Student: The target is an ACB domain-containing protein from leotiomyceta: MPAQQSAEFKKAAEDSRKLKAKPTDNELLELYGLFKQGTQDPPFEQSKAPGMFELKEKAKRGAWEKVHKEGVTAANAQKKYVALVESLKKKYGHN

The starting antibody Fv, with each chain numbered sequentially, is: VH: QITLKESGPTLVKPTQTLTLTCTFSGFSLTTYLISISWIRQPPGKALEWLASISWDDEKDYNPSLKSRLTVTKDTSKNQVVLTMTNMDPVDTATYYCARAKYFTLDYWGQGTLVTVSS VL: DIQMTQSPSSLSTSVGDRVTITCRASQDIKDNLAWYQQKPGKAPKLLIYDADDLKSGVASRFSGSGSGTDFTFTISSLQPEDVATYFCQQDHVYPLTFGQGTKLEIK

The two are predicted to dock like this:
């Protein structure tokens, strides 16, 4: 079942799309993994793996898998996501 | 400044093995999501991807050529080596090495023309 | 393997004109498409990645659009220095595959 999303998490997701410059690929992958773990829609164990040959989709799933296997809960993933977005807002600027 | 340069023989006889070295600077092949790809272009024809070697030692080969290709790296020397066996005149092409960042080939070497002829 | 088909194979037009080149993938590649410029005797130069993202330092007259199987590359106002061959390339799956190229000339 999807995790309940905090107000801070919802705002961070909105803010992440309003950065003045594009984050690095590593930063985007980290955002992705935390977002997927934070939303649980679906949970990692119920998710469909990308096709074995899909290069970027495999990298994205790997970023999510790392967060999941570290035992990060949905609530803690949301907190980490918020913190990362705040860091990116300082680094790149935000409207 | 990111640069890559291909080196090796420019003339190879049929059946011989081609060995090309890519020497690069301005980045490290140990950096996450960085890889080196080899691509060739026969005169007047489309580019053809040959092989890639990644920061985590994953090696990937074009299936149509896989039995003939080997790619290796020496990260301390900033070098990648491509070996292609059993060369044939149809393999005459300009050979490029390129950096891939998150699978996008963003910097290319100047290329080296390899002619396969008796 | 994913086949990339470009159209047209060649194009001759005037300085200042809008140029449109299309690229079709034989199967869904999402937005995993790059566009390159190649001048005679030179290596390809990356212009656009992820279908519509302009590489840093590339002139704003170049743009890309599309997703799935149909992609478009546009030069909004052709300049003399844009004479080159343009290629699309998918980075969705290995093997990486390239379009056959579009040779762009000025009348």
């Amino acid at each position: 079942m999807p995790a309940q999303q905090s107000a801070e998490f919802k705002k961070a997701a909105e803010d992440s799309r309003k950065l003045k410059a594009k984050p690095t690929d590593n930063e985007l992958l980290e955002l992705y993994g935390l977002f997927k773990q934070g939303t649980q829609d679906p949970p990692f164990e119920q998710s469909k793996a990308p096709g074995m040959f899909e290069l970027k989709e495999k990298a994205k799933r790997g970023a999510w898998e790392k967060v999941h296997k570290e035992g990060v809960t949905a609530a803690n993933a949301q907190k980490k996501y918020v913190a990362l977005v705040e860091s990116l807002k300082k680094k790149y600027g935000h409207n | 400044q990111i640069t890559l340069k291909e080196s090796g023989p420019t003339l190879v006889k049929p059946t011989q093995t081609l060995t090309l070295t890519c020497t690069f600077s301005g980045f490290s092949l140990t950096t996450y999501l960085i890889s080196i790809s080899w691509i060739r272009q026969p005169p007047g024809k489309a580019l053809e991807w040959l092989a890639s070697i990644s920061w985590d030692d994953e090696k990937d080969y074009n299936p149509s050529l896989k039995s003939r290709l080997t790619v290796t790296k020496d990260t301390s020397k900033n070098q990648v080596v491509l070996t292609m066996t059993n060369m044939d005149p149809v393999d005459t092409a300009t050979y490029y090495c390129a950096r891939a960042k998150y699978f996008t080939l963003d910097y290319w070497g100047q290329g080296t023309l390899v002619t396969v002829s008796s | 393997d994913i086949q990339m088909t470009q159209s047209p194979s060649s194009l001759s037009t005037s300085v200042g004109d809008r140029v449109t080149i299309t690229c079709r993938a034989s199967q869904d590649i999402k937005d995993n498409l790059a566009w390159y410029q190649q001048k005679p005797g030179k290596a390809p130069k990356l212009l656009i990645y992820d279908a519509d993202d302009l590489k840093s330092g590339v002139a704003s007259r170049f743009s890309g659009s599309g997703s799935g199987t149909d992609f478009t590359f546009t030069i909004s106002s052709l300049q003399p220095e844009d004479v080159a061959t343009y290629f699309c390339q998918q980075d969705h799956v290995y093997p990486l595959t390239f379009g056959q190229g579009t040779k762009l000339e000025i009348k």

Tutor: All structures and binding outcomes here are computed rather than measured.

Student: How does heavy D60N alter the way the binder recognises the target?

Tutor: Predicted recognition is essentially unchanged. Neither aspartate nor asparagine makes steady target contact from this CDR-H2 position, so the starting design remains our reference.

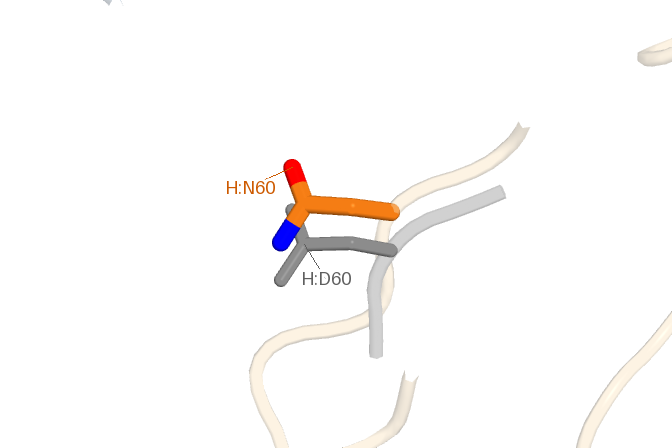
Heavy D60N is shown with the old side chain gray and the new one orange; target residues, blue in close-ups, are too distant to appear here. Throughout, dashed lines are the polar contacts of just the one model drawn; the discussion ignores those that don't recur across predictions.

Student: How does heavy Y102S + light H92I compare with the reference in affinity?

Tutor: It is predicted to fall far short. Heavy Y102 in CDR-H3 lies against target D25, L29, K56 and A59, whereas serine reaches only D25. Light I92 preserves the histidine's contacts, so losing the tyrosine ring is the likelier cause, though the mutations are not separated.

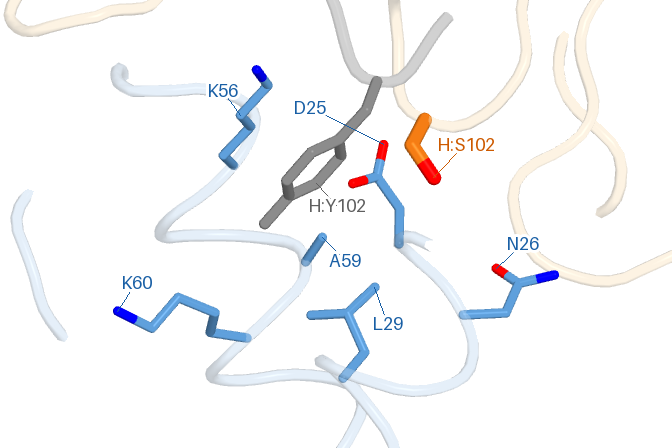
Heavy Y102S is shown with target D25, N26, L29, K56, A59 and K60.

Student: Predict the consequence of light H92W + V93I for target engagement.

Tutor: Probably weaker engagement. Both CDR-L3 positions keep their contacts along target F53, E54 and L55. The tryptophan also reaches target E57, which loses its salt bridge to light K30. That may be a poor trade, but the isoleucine could also be responsible.

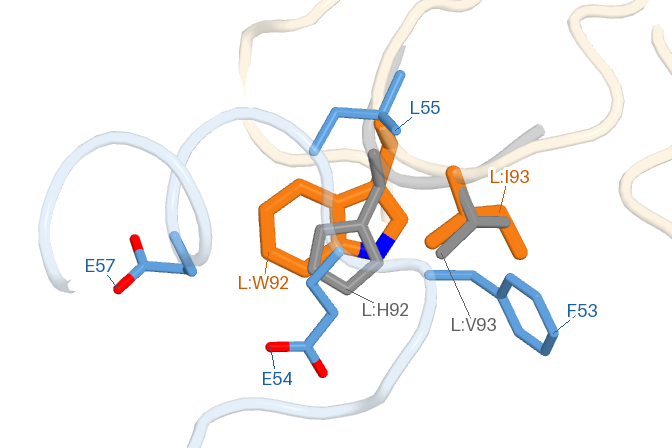
Light H92W + V93I is shown with target F53, E54, L55 and E57.

Student: What does light K55R + L96W do to recognition?

Tutor: It stays about the same in the prediction. Light position 55 has no steady target contact with either residue. Light W96 rests against target L55, which the leucine only grazes, but light D91 loses its salt bridge to target K56. Gain and loss may cancel.

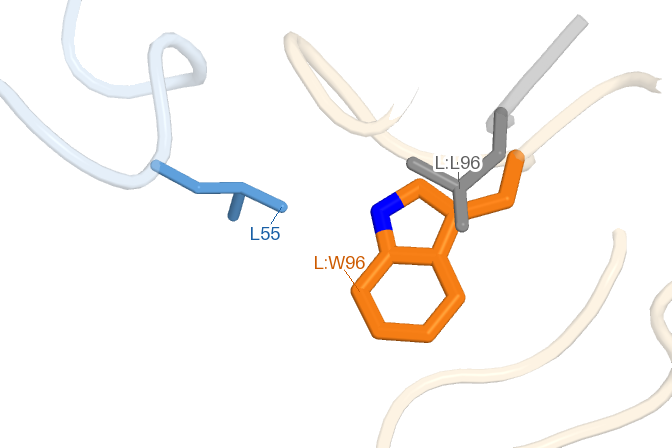
Light L96W is shown with target L55.

Student: How does the affinity of heavy Y102R + light L96V compare?

Tutor: Its predicted affinity is far below the reference. The design cannot be placed confidently on the target, so its contacts are unknown. A flexible, charged arginine may be a poor substitute for a ring lying against target L29, K56 and A59, though shortening light L96 near target L55 could contribute.

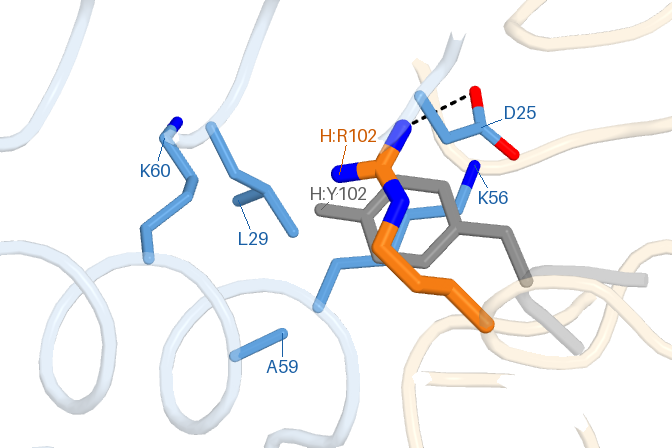
Heavy Y102R is shown with target D25, L29, K56, A59 and K60.

Student: What engagement should I expect from heavy Y102G + light Y94Q?

Tutor: Probably far weaker engagement. No reliable bound arrangement emerges. Glycine removes the broadly contacting heavy Y102 side chain, and glutamine replaces the ring that meets target L55. Losing so much aromatic surface is a plausible cause.

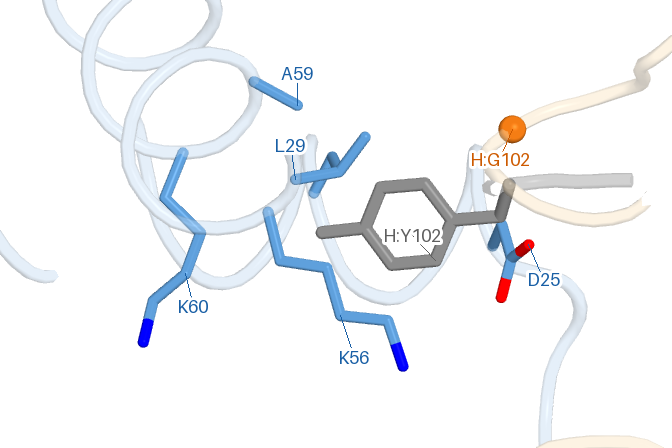
Heavy Y102G is shown with target D25, L29, K56, A59 and K60.

Student: How does heavy F103D + light D91G alter recognition?

Tutor: Predicted recognition worsens greatly. In the reference, heavy F103 sits against target L55 and K56, while light D91 pairs with that lysine. The new complex is too uncertain to read, but a carboxylate is generally costly to bury where a phenyl ring fits.

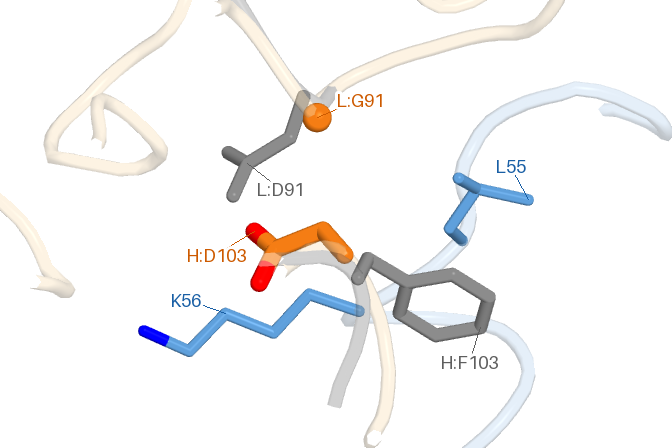
Heavy F103D + light D91G is shown with target L55 and K56.

Student: How does light D91N compare with the reference in affinity?

Tutor: It is predicted to outperform the starting design, and becomes the new reference. The salt bridge to target K56 gives way to glancing contact with L55 and K56. Meanwhile, light N32 gains a hydrogen bond to target K56, and light K30 a salt bridge to target E54. Since light D50 already pairs with that lysine, a neutral amide may be easier to bury than a second acid.

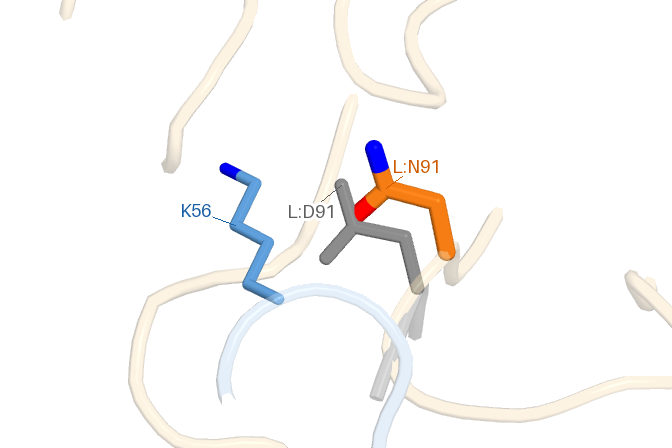
Light D91N is shown with target K56.

Student: Predict what heavy L33W does to engagement.

Tutor: It probably weakens it. In CDR-H1, the tryptophan keeps the leucine's contact with target L29 and adds A59, but neighbouring heavy Y32 loses its hold on target L29. The larger ring may crowd that neighbour.

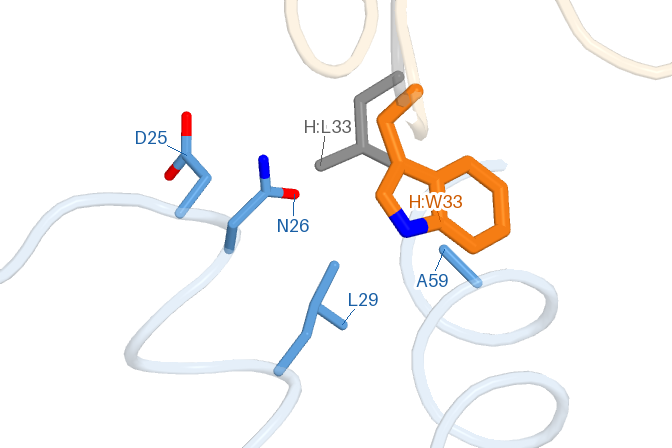
Heavy L33W is shown with target D25, N26, L29 and A59.

Student: How does recognition respond to light N91W + V93Y?

Tutor: It is predicted to worsen. Light Y93 touches target F53 and E54, as valine does. Light W91 presses against target K56, but heavy F103 loses that contact, and heavy Y32 leaves target N26 and L29 for K66. The added bulk seems to shift the interface, though neither mutation can be singled out.

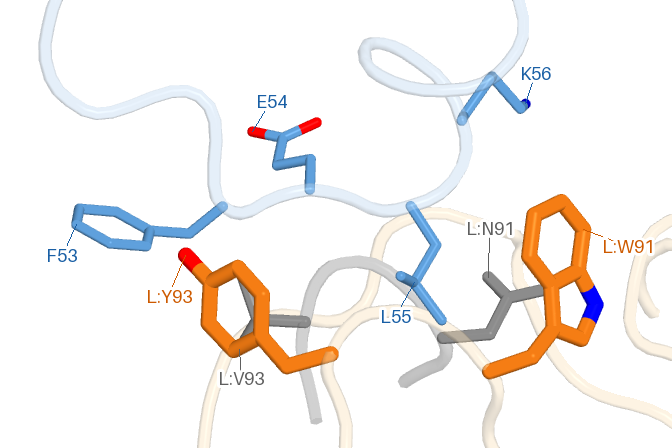
Light N91W + V93Y is shown with target F53, E54, L55 and K56.

Student: Where does heavy Y32S + F103M stand in affinity?

Tutor: Far short of the reference, by prediction. Heavy Y32 covers target N26 and L29, whereas serine only brushes N26. Methionine keeps the phenylalanine's contact with target L55 but loses K56. Both rings may supply packing that their replacements cannot.

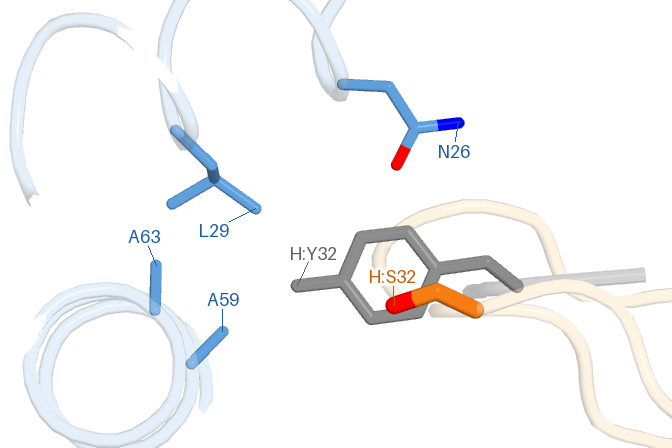
Heavy Y32S is shown with target N26, L29, A59 and A63.

Student: What follows for engagement from light Y94V + L96F?

Tutor: Probably stronger engagement, and this design becomes the reference. Light V94 keeps the tyrosine's contact with target L55 and adds both packing and a backbone-to-backbone hydrogen bond with target F53. Light F96 settles against target L55, which leucine hardly reaches. Light H92 gives up its backbone bond to target L55 and its packing with E54. Shrinking one side chain while enlarging the other may let CDR-L3 sit more snugly.

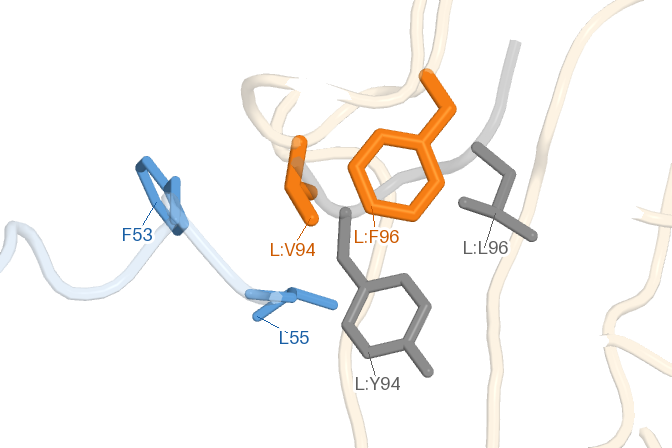
Light Y94V + L96F is shown with target F53 and L55.

Student: How does heavy D60N + K101E alter recognition?

Tutor: Predicted recognition improves, and both mutations join the reference. Heavy position 60 now lies against target L55 with either residue, so removing its charge may help in a way it cannot in the starting design. Heavy E101 contacts target D25 more fully than lysine does, but brings two negative charges together. The contacts do not settle which mutation helps.

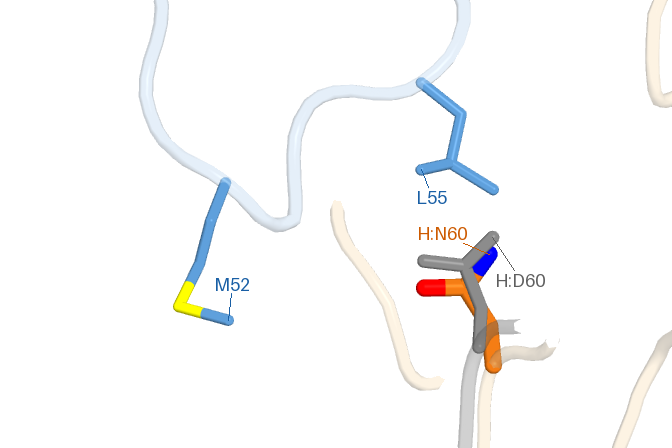
Heavy D60N is shown with target M52 and L55.

Student: How does heavy Y32T + light D53K compare in affinity?

Tutor: It is expected to fall short of the reference. Threonine keeps the contact with target N26 but loses L29. In CDR-L2, the charge reversal removes a salt bridge to target K22, and light D50 loses its bridge to that lysine too. Either loss could explain the decline.

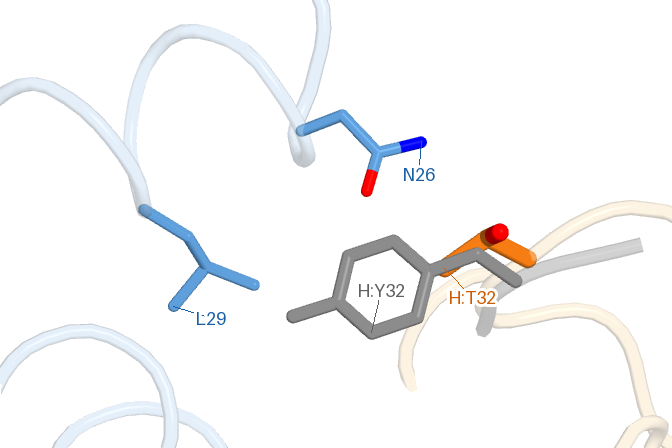
Heavy Y32T is shown with target N26 and L29.

Student: Predict the consequence of heavy N60D + light V94Y for engagement.

Tutor: Probably weaker engagement. With these starting residues restored, heavy position 60 leaves target L55, and light position 94 loses its packing and backbone bond with target F53. Light H92 regains its earlier contacts, which suggests that the loop returns to a less favorable seating.

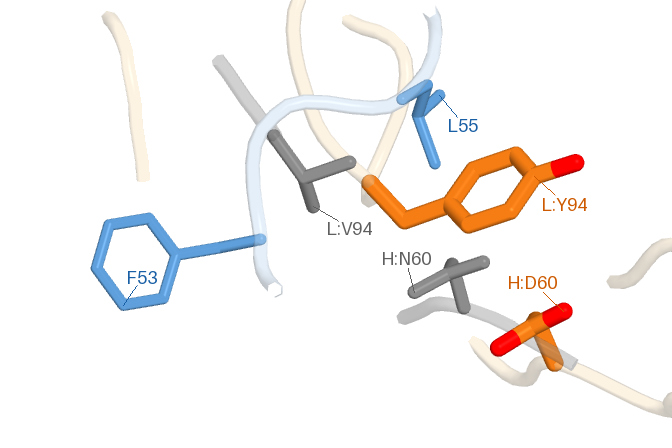
Heavy N60D + light V94Y is shown with target F53 and L55.

Student: Does light K30R alter recognition?

Tutor: Modelled recognition is about the same, so the lysine stays. Either positive side chain in CDR-L1 forms a salt bridge with target E57 while sitting near the like charge of target K60.

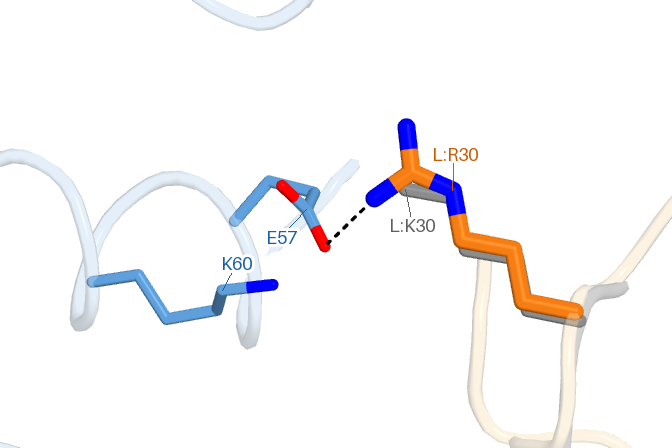
Light K30R is shown with target E57 and K60.

Student: How does light H92W alone compare in affinity?

Tutor: It closely matches the reference in predicted affinity and is not kept. Histidine only skims target F53, E54 and L55. Tryptophan leans on target E57, but light K30 again loses its salt bridge there, perhaps offsetting the gain.

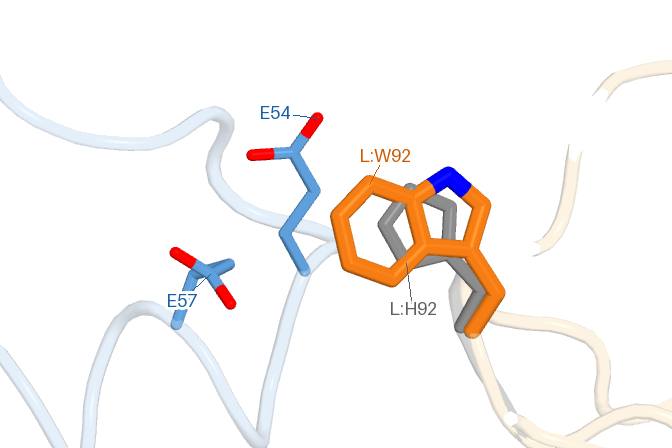
Light H92W is shown with target E54 and E57.

Student: What does light V93F mean for engagement?

Tutor: Probably no real change, so valine stays. Phenylalanine trades contact with target F53 for contact with E54, apparently an even exchange.

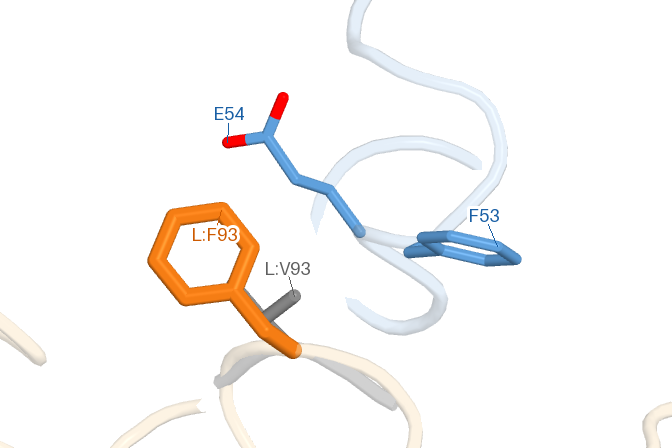
Light V93F is shown with target F53 and E54.

Student: Which design is best overall?

Tutor: The one carrying heavy D60N + K101E and light D91N + Y94V + L96F. It has a confidently modelled interface and is predicted to bind far better than the start.

Its sequence is: VH: QITLKESGPTLVKPTQTLTLTCTFSGFSLTTYLISISWIRQPPGKALEWLASISWDDEKNYNPSLKSRLTVTKDTSKNQVVLTMTNMDPVDTATYYCARAEYFTLDYWGQGTLVTVSS VL: DIQMTQSPSSLSTSVGDRVTITCRASQDIKDNLAWYQQKPGKAPKLLIYDADDLKSGVASRFSGSGSGTDFTFTISSLQPEDVATYFCQQNHVVPFTFGQGTKLEIK

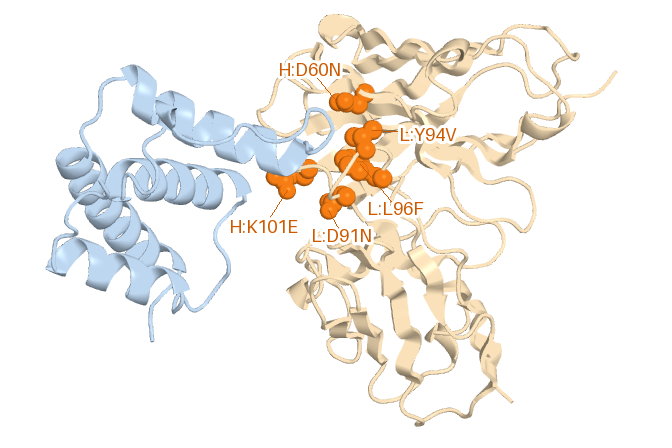
The whole final complex is shown with the target pale blue, the binder pale orange and side chains that differ from the start as orange spheres.

Student: What does this target want from a binder?

Tutor: The predictions favor aromatic rings against its helices: heavy Y32 on target N26 and L29, heavy Y102 across target D25, L29 and K56, and heavy F103 on target L55 and K56. Around target F53 and L55, they favor compact light V94 together with aromatic light F96. Neutral heavy N60 also lies against target L55, though its benefit appears only alongside heavy E101.

For the target's lysines, they favor keeping acidic light D50 and D53 near target K22. Target K56 is best served by one salt bridge from light D50 and by the neutral amides of light N32 and N91, both hydrogen-bonded to it in the final design.

They argue against replacing the heavy-chain rings with small, flexible or charged residues, and against reversing the charge of light D53, although that evidence comes from paired mutations. Tryptophan is disfavored at heavy position 33 and possibly at light 91, and larger rings at light 92 or 93 bring no predicted gain.